# Designing a minibinder against release factor glutamine methyltransferase

Target sequence: MKQHEVLRRASLFLEENNREPKMAELLLQHYLGVSRSKFFTMMNEEVPESVLNQFHHALTEHAETGVPFEHITGFASFYSRDFLVNEYTLIPRPETEELIAYVVQTASAEPMRIADIGTGSGIIAITLALELPQAIVYATDISKEALKLAEKNAARLGADITFLEGDYLEPLIDHKITTDLIISNPPYISPDEKMLLSDTVKNFDPKEALFAEDNGLAAYKAIIRRLRDTLNQNGGNVLFEIGHRQGSDVQGLLQTAIPEMDVSVIRDINGKQRIVHGFCDSLASDK

Starting binder: QFGLPPIIEIEAIIREVFREHAGDSPSEQHDKAQERVLARFKNSKILRYILYLFDKLFERALQ

Modelled complex:
Amino acid sequence: MKQHEVLRRASLFLEENNREPKMAELLLQHYLGVSRSKFFTMMNEEVPESVLNQFHHALTEHAETGVPFEHITGFASFYSRDFLVNEYTLIPRPETEELIAYVVQTASAEPMRIADIGTGSGIIAITLALELPQAIVYATDISKEALKLAEKNAARLGADITFLEGDYLEPLIDHKITTDLIISNPPYISPDEKMLLSDTVKNFDPKEALFAEDNGLAAYKAIIRRLRDTLNQNGGNVLFEIGHRQGSDVQGLLQTAIPEMDVSVIRDINGKQRIVHGFCDSLASDK
Amino acid sequence: QFGLPPIIEIEAIIREVFREHAGDSPSEQHDKAQERVLARFKNSKILRYILYLFDKLFERALQ
């Protein structure tokens, strides 16, 4: 059976079961073992029987349960690397790769001390350590289960990370660690927006990785409150992933807490607000 | 407006390959375009992200 016929039948089956038709593409691409762009060049090619058998089994499981692609395979692709994922960590989002590209393109040759706050599966910390081999990288999470997974990913990928269990910046402060860059993709979805999320997101991503109080701002506030205690006084950076409507709110939080900080809101490839970057070359520690 | 790699340049490479290799299969055109993107950006700090952009832009060009 040709690939376009397999996809058409699978997409209709998914729609009949109230699932996103794109899952057919993801699963078939996975079992074919090809890149996404290559996959779309193969629409008139016959699909091997062994691939069809694996595809149909996984497709049925997803249709019945809503289980996400990454939990079926046990892996998520991020910045051209495969990361183990599980139910205790957020499945990586493509938009988060833009944080990595931003840091890597703007980093100096000087060693940087970087801390990833709420590291989850370790995607930010591990990727930065691998892309910036002179960096000293710390990663924090409140979840022991997330840190177990992140440590396994770091070992698998050959990344040297110091992992610390704790709430936001507290582990860094308790260990007297100063940093040149605090980076975080924290939970930022308002609980009021829960009804807008798919069953897959609601049922398979951990709620503490998705939702934040104070209209999605609570995690930002908690991190920003303690930045002065851990950022390098002679040159500190903070970098947040944000929701597409949160730019001015997060910028305002940073500027109110640290008026001397130069704060920018940066848009992604799709023109949506994505990153807030704060920089200060002189920071008072007594506040 | 991420201030990042030249989407225009990657798109131009894809169009050049489609034009120069119009008789090739889509799979062959993909492989030739990817090779040119890799060669053009081999010294980029963000090569992995450029390859992600290539995948998005090539898929779009097939439509």

All structures and binding effects described here were computed, not measured in a laboratory.

## Helix 3 and the loops

Round 1 made the binder substitutions K45R, R48M, L53W and E59R. K45 had touched target V104 and A107, and L53 target I269; R48 and E59 had formed salt bridges with target E131 and R36. Predicted affinity trailed that of the starting design, which remained the current lead. No reliable binding mode emerged, perhaps because both charge pairs were gone.

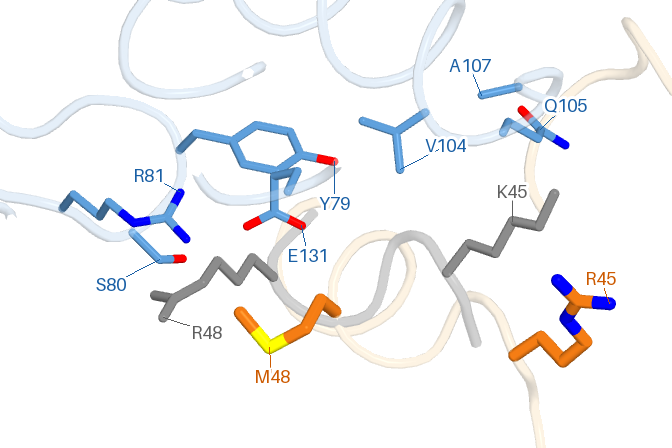
R48M and K45R near target Y79, V104 and E131, with old side chains gray, new ones orange and target residues blue. Each close-up shows one of several predicted models, with close polar atoms joined by dashes; the description keeps to bonds found in a majority of the models.

Round 2 combined Q1S, G3F, P26L and R48K. Q1 had lacked steady contacts, G3 had grazed target Q105, P26 had rested on target T41, and R48 had also lain against target Y79, S80 and R81. Predicted binding improved greatly, making this the current lead. Binder F3 now packed against target E98 and I269, and K48 kept the salt bridge without pressing on the like-charged R81. Either could have helped. S1 only brushed target R267, and L26 left T41.

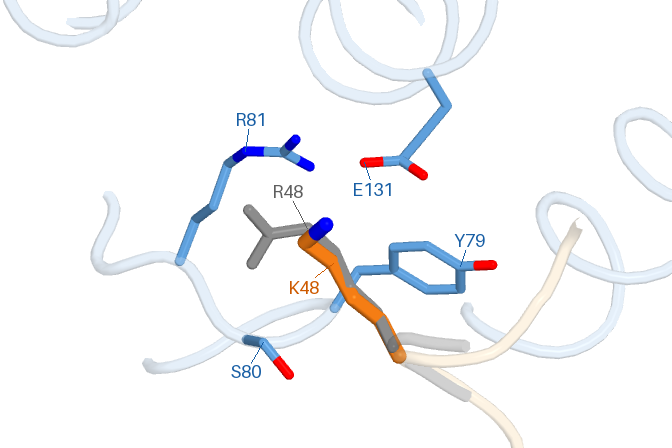
R48K beside target Y79, S80, R81 and E131.

Round 3 tested Y49R, L53F and R60M. Y49 had nestled among target Y79, E97, E98 and A101, hydrogen-bonding to E98; L53 and, faintly, R60 had touched target I269. The binder ended up far worse in predicted binding and could not be placed reliably. Arginine may have replaced the ring's packing poorly, despite the acidic neighbors.

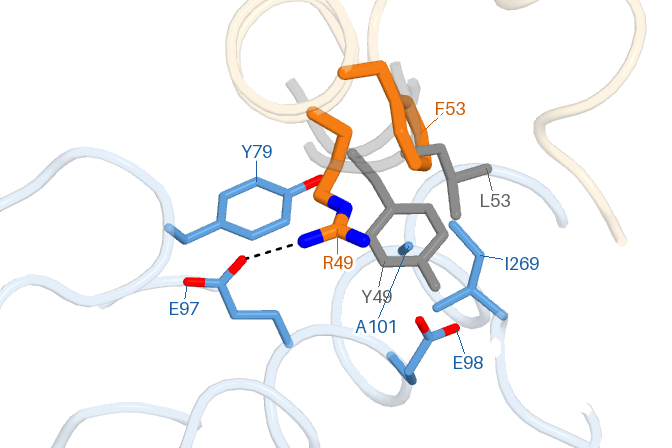
Y49R and L53F with target Y79, E97, E98, A101 and I269.

Round 4 brought F3Y, Y49L and Y52F, altering the rings against target I269, Y79 and P94, respectively. The modelled complex was much looser than the current lead's, with no dependable geometry. Losing the ring at binder position 49 was again a possible cause.

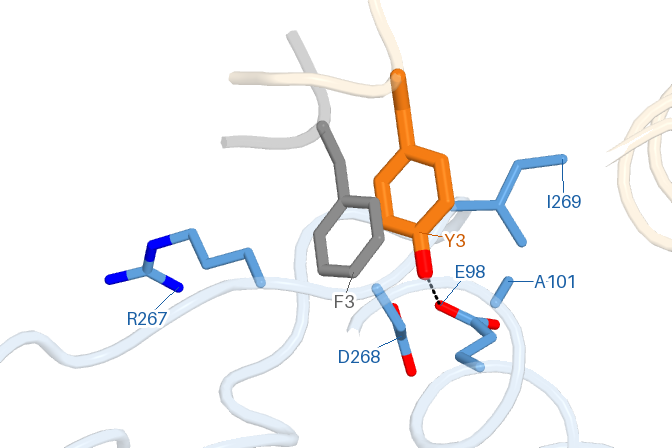
F3Y near target E98, A101 and I269.

Round 5 paired K48S with L53F, changing the partners of target E131 and I269. The variant's predicted binding fell well below the current lead's, and its placement was uncertain. Serine could not supply a salt bridge, and phenylalanine may have crowded I269.

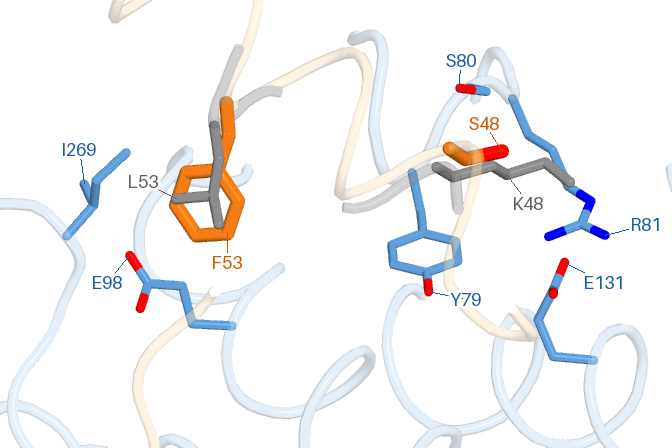
K48S and L53F with target Y79, E131 and I269.

Round 6 introduced F2N, F3P, K48F and K56V. F2 had covered target A101, Y102 and Q105, F3 and K56 had touched target I269, and K48 had paired with target E131. Against the current lead, the prediction was far worse. The model found no convincing complex, plausibly because the N-terminal rings and a charge pair disappeared together.

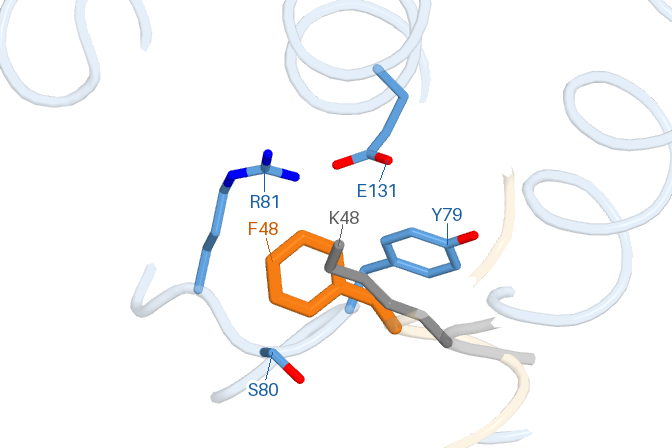
K48F beside target Y79, S80, R81 and E131.

Round 7 took K48F with S1E and K45H. S1 had skimmed target R267, while K45 had lain along target V104 and Q105 and hydrogen-bonded to the A107 backbone. Predicted affinity lagged far behind the current lead's, again without a trustworthy arrangement. This fitted a need for positive charge at binder position 48, though other substitutions accompanied every test.

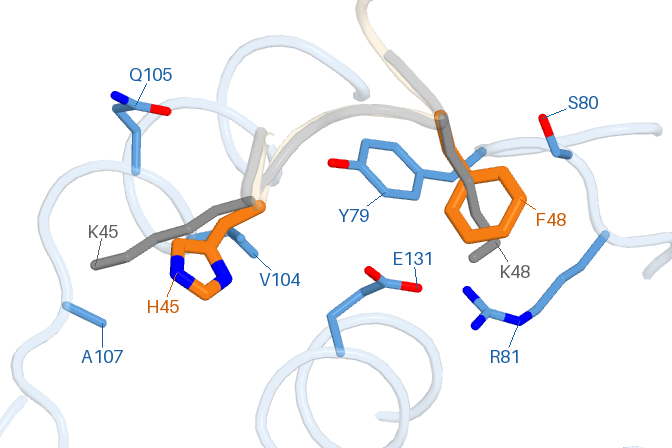
K48F and K45H with target Y79, V104, A107 and E131.

## The contacts around target E98 and I269

Round 8 turned to I7V and Y49F. I7 had packed against target I269, and the Y49 hydroxyl had bonded to target E98. Together they helped predicted binding and were carried forward. V7 still reached I269, and F49 kept the ring's packing without the hydrogen bond, suggesting that the hydroxyl was dispensable. Elsewhere, binder F2 gained contact with target T106, and binder F58 with target T41.

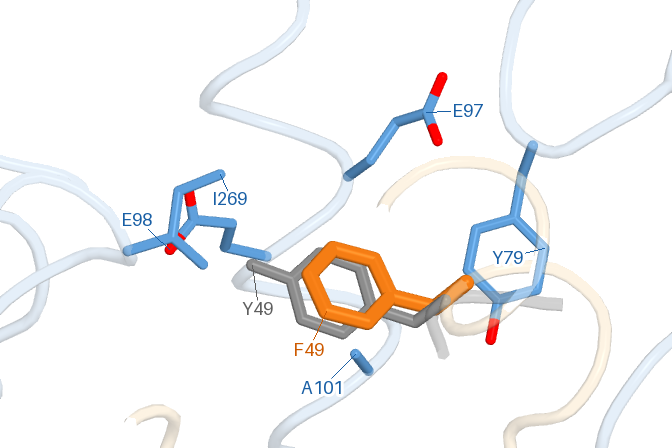
Y49F among target Y79, E97, E98 and A101.

Round 9 applied F3Y and L53G to side chains that had both met target I269. The binder came out much weaker in the prediction, with no settled position on the target. Glycine probably removed nonpolar packing and loosened helix 3, although F3Y could also have contributed.

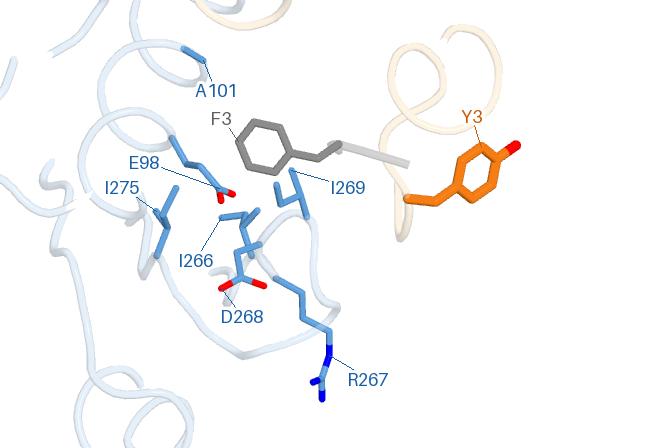
F3Y, overlaid on the earlier design's pose, near target E98, A101 and I269.

## The N-terminus, the helices and target R36

Round 10 combined S1Q, at the light contact with target R267, and I50P, at a residue with no lasting target contact. The computed complex was far looser than the current lead's and poorly defined. Proline lacks the backbone NH that a helix needs, so it may have distorted helix 3.

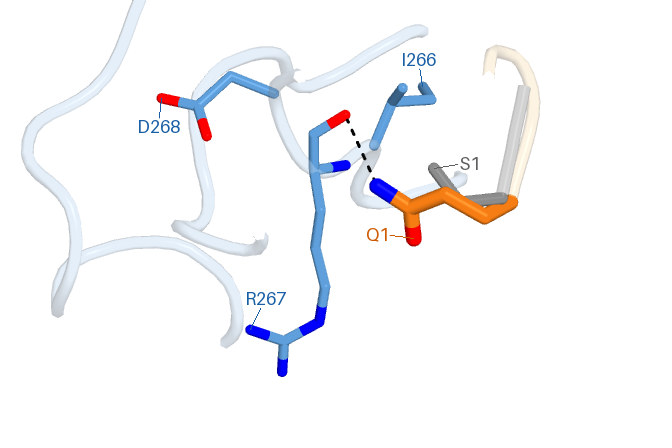
S1Q near target I266, R267 and D268.

Round 11 made E16D, Q34E and E59V. Only E59 had steadily engaged the target, lying against F40 and salt-bridging to R36. The variant outperformed the current lead in predicted binding and replaced it. V59 packed against target R36, S37 and F40, while D16 and E34 stayed off the interface. Binder K45 also gained a hydrogen bond to the target Q105 backbone. Nonpolar packing may have suited this patch better than a charge pair, but V59 was not tested alone.

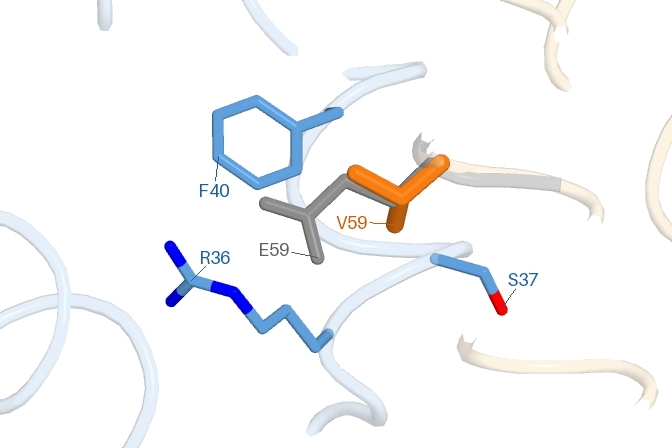
E59V against target R36, S37 and F40.

Round 12 tried E11Q and A22P, both at residues without steady target contacts. The predicted result was worse than the current lead. Neither new side chain engaged the target, yet binder F2 lost target T106, and binder F3 moved from target A101 and Y102, where it had by then settled, to D268 and I269. Any effect was presumably indirect.

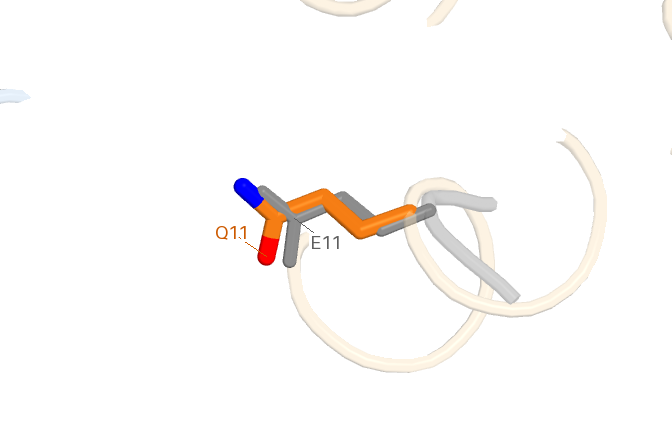
E11Q, with no target residue close enough to be drawn.

Round 13 tested P6E and I50V, again at positions that had made no persistent target contact. Predicted affinity roughly equalled that of the current lead, which was kept. V50 stayed off the interface, and E6 formed a hydrogen bond to target Q105, perhaps worth little in competition with water.

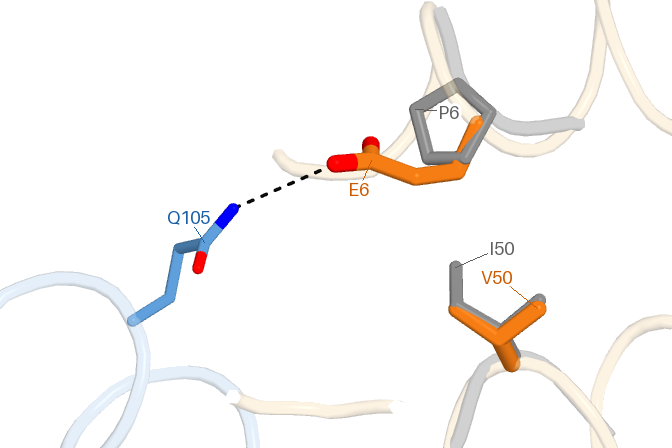
P6E and I50V, with target Q105.

Round 14 introduced F2Y, F3D, L26T and K48R. On the target, F2 had covered Y102, Q105 and T106, F3 had covered A101 and Y102, L26 had come to touch T41, and K48 had paired with E131. The set badly hurt predicted binding. Y2 additionally reached target I266 and T26 kept T41, but D3 traded ring packing for a backbone hydrogen bond to target Q105. R48 pressed on target R81 again, and binder K45 lost its bond to Q105. The missing ring and crowded positive charges were plausible causes.

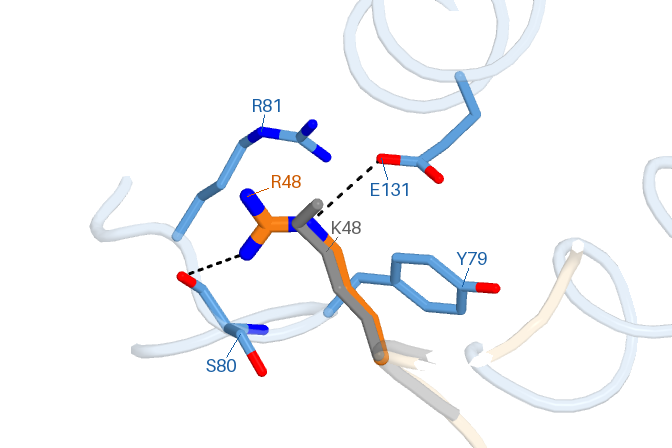
K48R beside target Y79, S80, R81 and E131.

## What the target wants

The best design came from round 11 and far surpassed the start in predicted binding. It carried Q1S, G3F, I7V, E16D, P26L, Q34E, R48K, Y49F and E59V.

Its sequence: SFFLPPVIEIEAIIRDVFREHAGDSLSEQHDKAEERVLARFKNSKILKFILYLFDKLFVRALQ

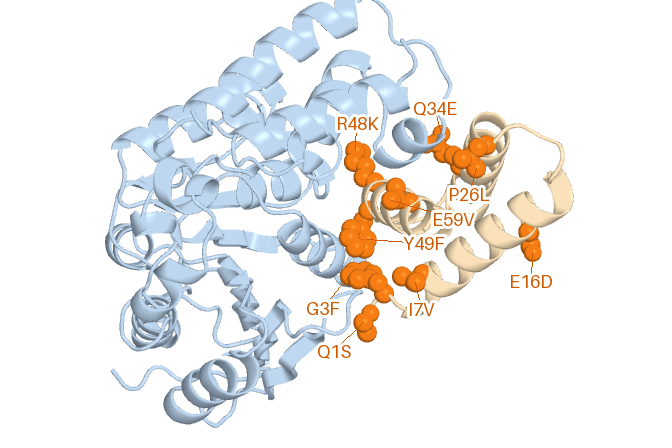
The whole final complex, with the target pale blue, the binder pale orange and side chains that differ from the start as orange spheres.

Although no substitution was tested alone, the predictions favor phenylalanines at binder positions 2 and 3 over target A101, Y102 and T106, and an aromatic ring at 49 between target Y79 and E98. They favor lysine at 48 for target E131, lysine at 45 by the target Q105 and A107 backbone, leucine at 53 against target I269, and valine at 59 by target F40. Binder S27, H30, D31 and D55, never varied, supplied polar bonds to target S37 and K38.

The predictions argue against neutralizing position 48, removing the rings at 3 or 49, making 53 bulkier or reducing it to glycine, and placing proline within helix 3.